Side-chain substitutions in a minibinder directed against GrlR

The target was GrlR, a negative regulator of type III secretion from Xanthomonas euvesicatoria: MNGIYSVDFIVSDVSDWGDGIITIYNGLFSGGDRAYTYHGRLSDEGGELKGKVIVRKWSAVTTSVHPGLDNYELDVSGTIVDGQLNFRGAVAGMPDLEIVGHLRTEILI

The starting design was a helical minibinder of 89 residues: SKEDEEFIEELRKFFANVTQDQFDKLVEYFGGTEDMEKIFMITRSVVTYPEFTDEDAAHILKKVAEHYGIDWNDFKKKFLEARDEILSQ

Structure prediction before any mutation:
Amino acid sequence: MNGIYSVDFIVSDVSDWGDGIITIYNGLFSGGDRAYTYHGRLSDEGGELKGKVIVRKWSAVTTSVHPGLDNYELDVSGTIVDGQLNFRGAVAGMPDLEIVGHLRTEILI
Amino acid sequence: SKEDEEFIEELRKFFANVTQDQFDKLVEYFGGTEDMEKIFMITRSVVTYPEFTDEDAAHILKKVAEHYGIDWNDFKKKFLEARDEILSQ
């Protein structure tokens, strides 16, 4: 799993989508886009990747993914199907707000 | 190498409080391409995460440079030049 991945994601409530870059290295998850940074840990639980990710807005000039939501925690889960990782993240404390995305390998490390 | 780990510390210092304007200037210093923007987004995320050791961060970024055909030593030298220019205003 060690590698750099591009990610495309959709936020459920706002019909918005975005893209970013993610590094997975020895169970650590680190990434970002033009608006946010993402940091966390992933564990393999029976072929399913699970973990918590902290998201922080680093750019003041970009639009928030959800009104008033600049710093938050995601409970993420994902599965690997045919070398593609599909993930789902639920915002802690806001269970109706969900982020769904796909990771594509850019660089194997 | 110890030299590479020292370079990671310089990256951590710069990116710890980097503004959007400084980030954009850094990308422009390297040619302003989409690839360079992506490289520096990767760099920022890696060096701002304390759980990555300097050794691991260096390994990751060297693999990124290799992928994009960028000489690692040239990247280090040019970054330090860009940093000095950006911080001087």

The site lay mainly on the target's strands. Binder helix 3 crossed target I21, T23 and S30 to D33, and the following loop met target L28, H39 and R41. Helix 2 reached target W58, while helix 4 covered target I4, Y25, I107 and I109. All structures and binding effects described here were computed, and however plausible, none was measured. Each variant was made from the best design so far, called the working design, and compared with it. Substituted positions always belong to the binder.

The first variant changed A to E at position 16, Y to D at 49 and H to Y at 59. A16 had no steady contact, Y49 lay against target L28, S30, H39 and G40, and H59 touched target Y25. Predicted binding held steady, and the starting design was retained. D49 hydrogen bonded to target S30 and H39, and Y59 additionally reached target I109. Polar bonds may have compensated for the lost ring at 49.

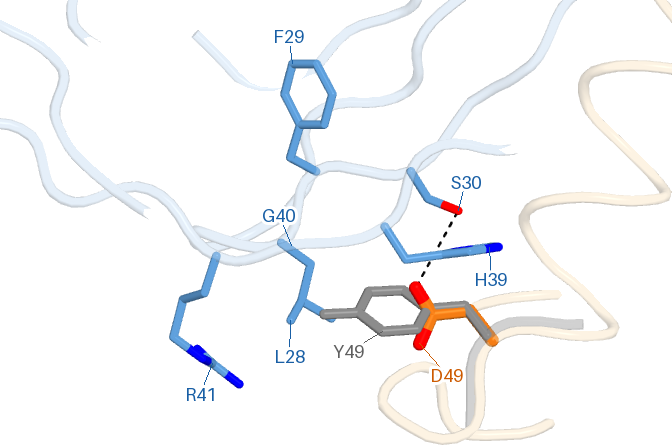
Y to D at position 49 near target L28, S30 and H39, with the old side chain gray, the new one orange and target residues blue. Dashes in these pictures mark polar contacts in a single prediction; the description keeps to bonds found in a majority of the models.

Next came E to Q at position 51 and H to F at 59. E51 had touched target L28 and formed a salt bridge with target R41, while H59 rested on target Y25. The predicted consequence was preserved binding. Q51 kept the packing without the bridge, and F59 added target I109, so either the bridge mattered little or the new contact offset it.

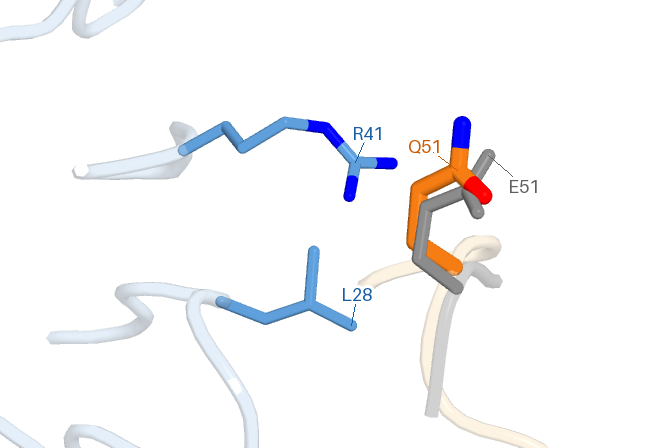
E to Q at position 51 beside target L28 and R41.

Another variant paired M to I at position 36, which had no steady contact, with Y to N at 49, whose ring spanned target L28 to G40. Modelled affinity was maintained. N49 hydrogen bonded to target S30 and touched H39, which also gained a hydrogen bond from binder T48. A small polar residue again seemed an adequate replacement for tyrosine.

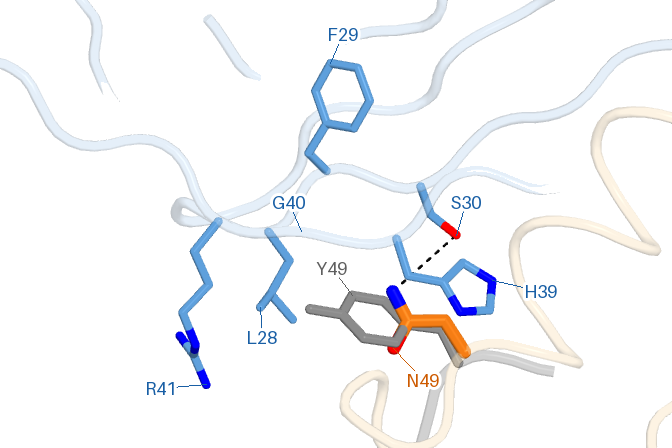
Y to N at position 49 among target L28, S30, H39 and G40.

R to W at position 44 was combined with H to R at 67. R44 had bonded to the backbone of target D33 and leaned on target W58, and H67 had touched target I107. The pair likely lost on predicted binding and was discarded. W44 packed against target T37 and W58 without the backbone bond, while R67 gained a salt bridge to target E106. Binder Q20 and V46 also lost contacts, suggesting that the bulky indole may have disturbed the fit.

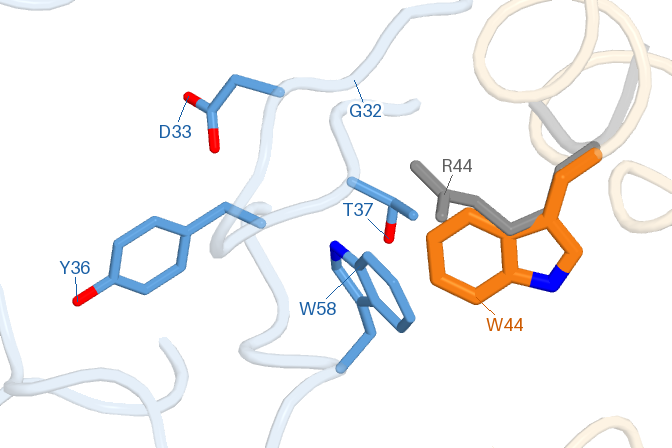
R to W at position 44 near target D33, T37 and W58.

Y to N at position 49 returned alongside F to W at 52. Both original rings had touched target L28 and S30, with F52 also meeting target Y25. Binding was expected to stay level with the working design. N49 bonded to target S30, and W52 extended to target T23 and F29 and bonded to the Y25 backbone. This broader coverage brought no evident net benefit.

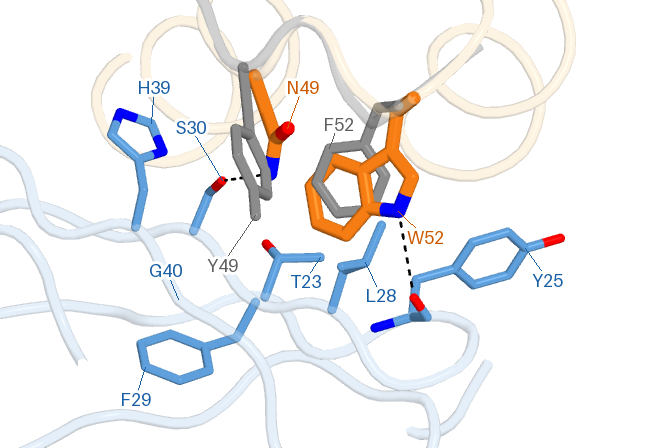
F to W at position 52 and Y to N at 49, with target Y25, L28, S30 and H39.

The next substitutions were S to E at position 45, Y to R at 49 and I to V at 60. S45 had sat on target G31, with backbone hydrogen bonds involving target S30 and H39. Y49 had covered target L28 and H39, and I60 had touched target T23, Y25 and I109. This variant was predicted to be a far weaker binder and was rejected. E45 placed a long, charged side chain against target S30, G31 and T37, R49 approached the like-charged target R56, and V60 no longer reached target T23. Crowding, repulsion and lost packing could each have contributed.

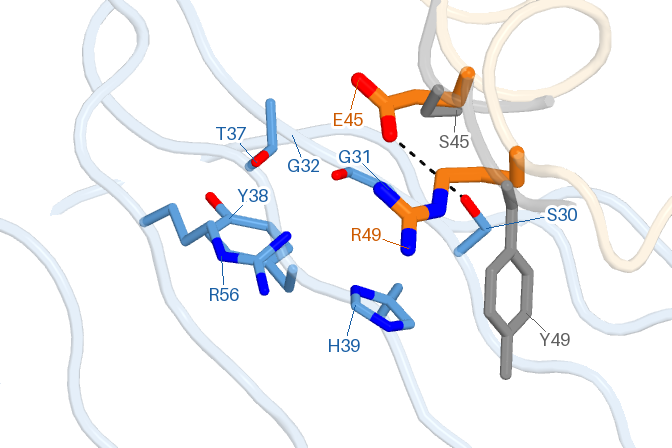
Y to R at position 49 and S to E at 45, with target S30, G31, H39 and R56.

Q to K at position 20 was then joined by Y to D at 49 and L to E at 87. Q20 had touched target W58 and V61 and bonded to S59, Y49 lay over target L28 and H39, and L87 had no steady contact. Computed binding was essentially unchanged. K20 bonded to the backbone of target R34 while staying on W58, and D49 bonded to target S30 and H39. The new contacts apparently balanced those surrendered.

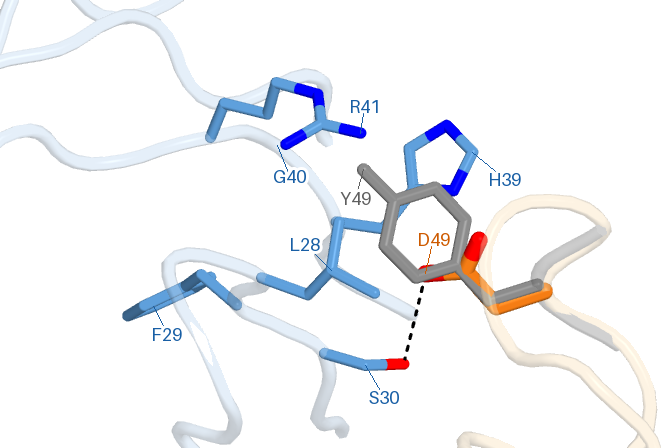
Y to D at position 49 beside target S30, H39 and G40.

F to M at position 23, which rested on target W58, accompanied E to K at 51, the partner of target R41. The substitutions preserved predicted binding. M23 still touched target W58, and K51 stayed on target L28 despite facing R41 with a like charge. Tolerance of this reversal suggested that the salt bridge contributed little.

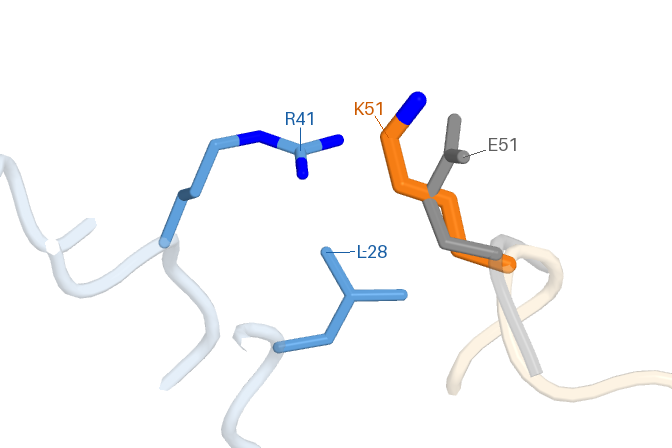
E to K at position 51 beside target L28 and R41.

A further variant changed S to T at position 45, E to D at 51 and F to L at 52. The original residues had met target G31, R41 and the Y25 to S30 patch, respectively. Predicted affinity was maintained. T45 and D51 reproduced their predecessors' contacts, while L52 kept target Y25 and L28 but left S30, consistent with conservative exchanges being tolerated here.

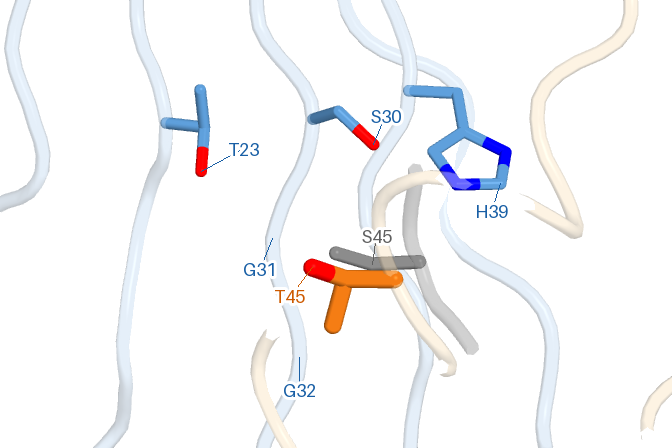
S to T at position 45 near target S30, G31 and H39.

K to F at position 38, M to I at 41 and K to L at 63 were made together. K38 and M41 had shared target I21, M41 had also touched target D33, and K63 had met target I109. In the prediction, this variant likely tied with the working design. F38 spread onto target I4 and E106, I41 exchanged target D33 for G32, and L63 stayed on target I109. Binder D24 gained a salt bridge to target R34, but Q20 and V64 lost contacts, perhaps cancelling any gain.

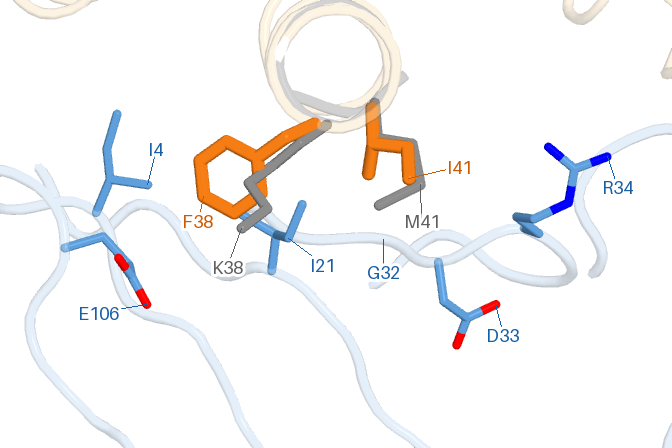
M to I at position 41 and K to F at 38, with target I4, I21, G32 and E106.

T to S at position 48, which grazed target H39, was paired with E to I at 51, which met target L28 and R41. Binding was expected to remain level, leaving the starting design in place. S48 made no steady contact. I51 packed on target L28, H39 and G40, while binder Y49 lost its L28 contact and G40 bond, so the neighbours seemed to trade the same surface.

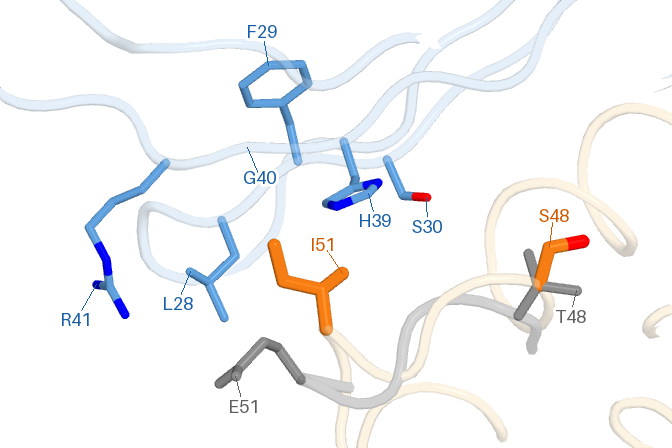
E to I at position 51 and T to S at 48, with target L28, H39, G40 and R41.

Q to H at position 20 was combined with Y to N at 49. Q20 had contacted target W58, S59 and V61, and Y49 the patch around target S30 and H39. This variant was a stronger predicted binder and became the working design. H20 lay against target R34 and W58 and bonded to the R34 backbone, while N49 bonded to target S30. Binder V18 gained a backbone bond to target W58, and binder D24 and M41 engaged target R34. Since earlier N49 variants had tied, a better fit around position 20 was a plausible cause, although neither substitution was isolated.

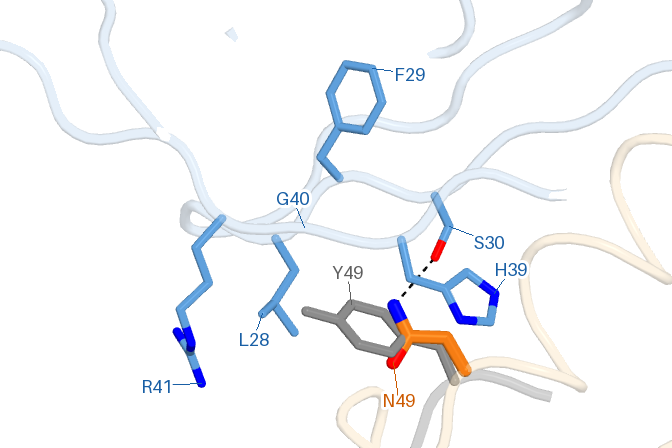
Y to N at position 49 near target F29, S30 and H39.

On this background, H to K at position 20 was tried with F to M at 52. H20 had bridged target R34 and W58, and F52 had touched target Y25, L28 and S30. Predicted binding held steady, so neither was adopted. K20 kept the bond to the target R34 backbone and the W58 contact, while M52 touched only target L28. Neither ring appeared indispensable.

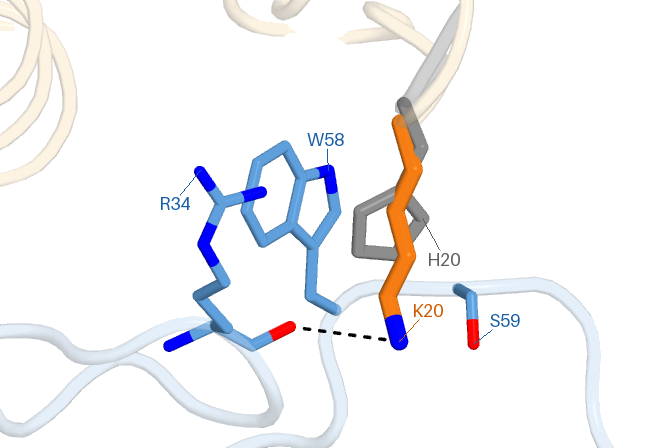
H to K at position 20 beside target R34 and W58.

Helix 4 then received D to Y at position 56, V to E at 64 and H to N at 67. D56 had touched target Y25, V64 target I4 and I107, and H67 target I107. The modelled consequence was weakened binding. Y56 added target N26 and L28, and N67 stayed on target I107, but E64 lost target I4. Other variants lost that contact without penalty, so a carboxylate on a hydrophobic patch was the likelier liability.

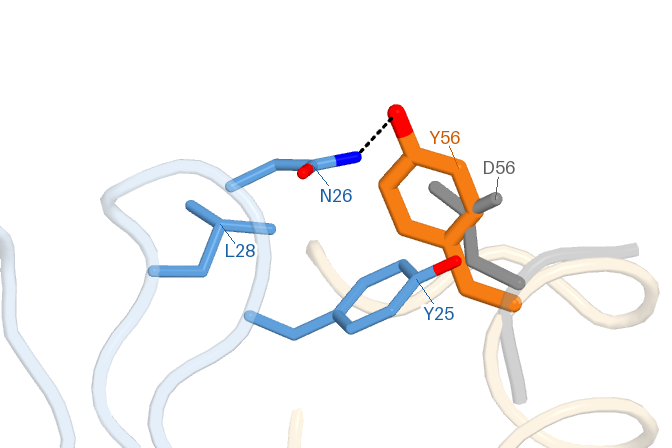
D to Y at position 56 near target Y25, N26 and L28.

V to T at position 18, D to Q at 24 and K to L at 38 followed. V18 had packed and bonded against target W58, while D24 and K38 had formed salt bridges with target R34 and E106, respectively. Predicted affinity worsened. T18 only brushed target W58, Q24 had no steady contact, and L38 kept only target I21. Binder H20 also lost its bond to target R34, suggesting that the network around that residue and W58 had loosened.

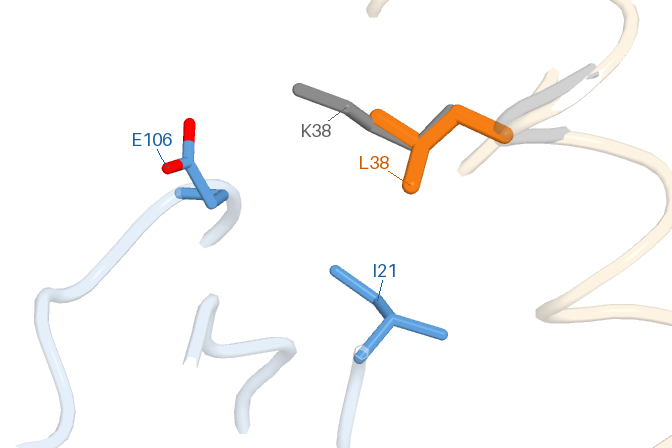
K to L at position 38 beside target I21 and E106.

E to L at position 5 and E to I at 10, neither in steady contact, were combined with F to W at 52, which lay on target Y25, L28 and S30. The combination likely lost on computed binding. W52 exchanged target S30 for F29, and binder I60 left target I109. These shifts hardly explained the result, as an earlier W52 variant had tied. The new hydrophobic residues in helix 1 may have acted indirectly.

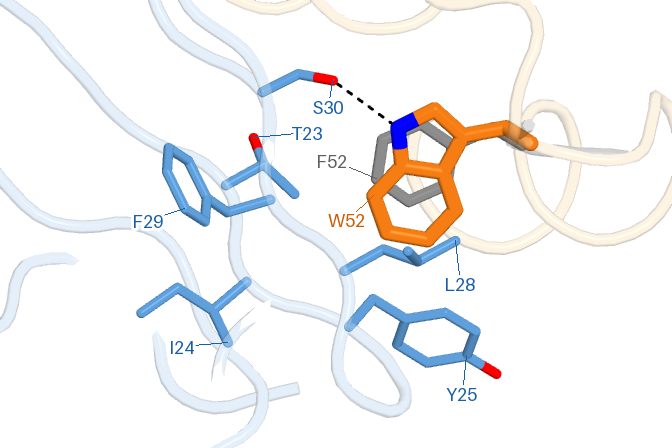
F to W at position 52 among target Y25, L28, F29 and S30.

R to W at position 44 was paired with N to L at 49. R44 now only packed on target W58, and N49 bonded to target S30 and touched H39. Binding was expected to decrease, and the working design was kept. W44 added target G32 and T37, L49 could not form the side-chain bond to target S30, and binder M41 left target R34. Both W44 variants had fared worse, hinting at a poor fit, though each carried another substitution.

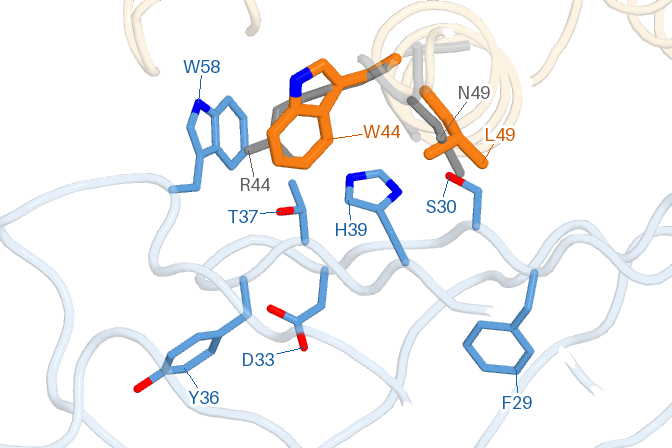
R to W at position 44 and N to L at 49, with target S30, T37, H39 and W58.

K to E at position 13 was combined with S to T at 45 and F to M at 52. K13 had no steady contact, S45 sat on target G31 with a backbone bond to S30, and F52 touched target Y25, L28 and S30. This variant was predicted to bind more strongly and became the working design. E13 made no steady contact, T45 stayed on target G31 with a backbone bond to H39 instead, and M52 touched only target L28. Binder M41 gained target I21 and G32, so helix 3 may have seated better. T45 and M52 had each appeared in tied variants, however, and no single substitution could be credited.

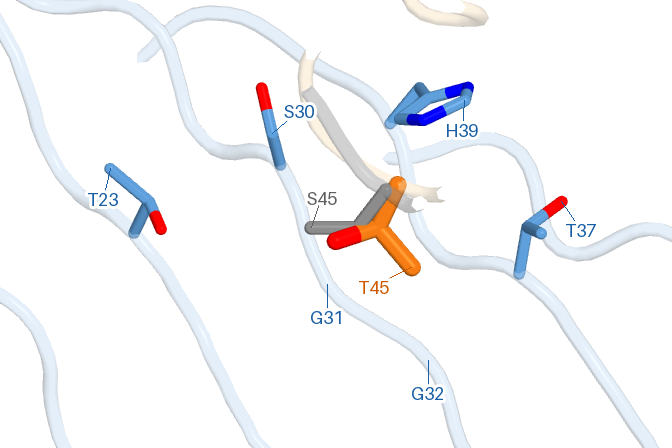
S to T at position 45 near target S30, G31, G32 and H39.

That variant was the best overall, with a confidently modelled interface and far better predicted binding than the start. It carried E13, H20, T45, N49 and M52: SKEDEEFIEELREFFANVTHDQFDKLVEYFGGTEDMEKIFMITRTVVTNPEMTDEDAAHILKKVAEHYGIDWNDFKKKFLEARDEILSQ

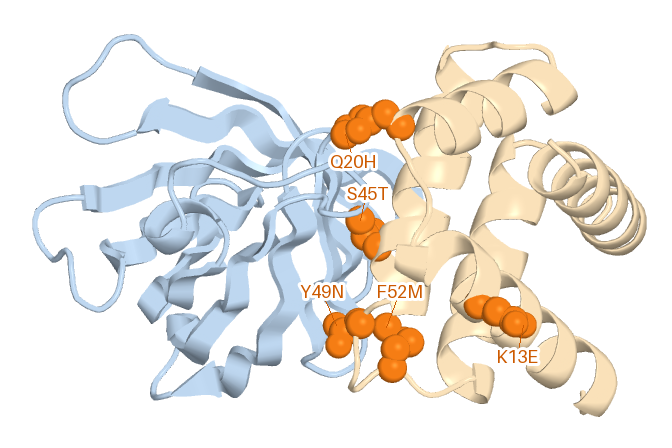
The final complex, with the target pale blue, the binder pale orange and side chains that differ from the start as orange spheres.

Taken together, the predictions favored a binder that held target R34 and W58 with V18, H20, D24 and M41, supported by F23 and R44, with lysine an apparent alternative at 20. Across the strands they favored hydrophobic side chains at 41, 42, 46, 60 and 64 against target I4, I21, T23, Y25, I107 and I109, and K38 beside target E106. Position 45 suited a small residue, serine or threonine, over target G31, and position 49 suited a compact hydrogen-bonding partner for target S30. Positions 51 and 52 kept contact with target L28 through varied side chains, and extra contacts there gave no evident advantage. With the caution that substitutions always came in groups, the predictions argued against tryptophan at 44, glutamate at 45 or 64, arginine or leucine at 49, shortening I60, hydrophobic replacements for the glutamates at 5 and 10, and stripping the contacts made by 18, 24 and 38.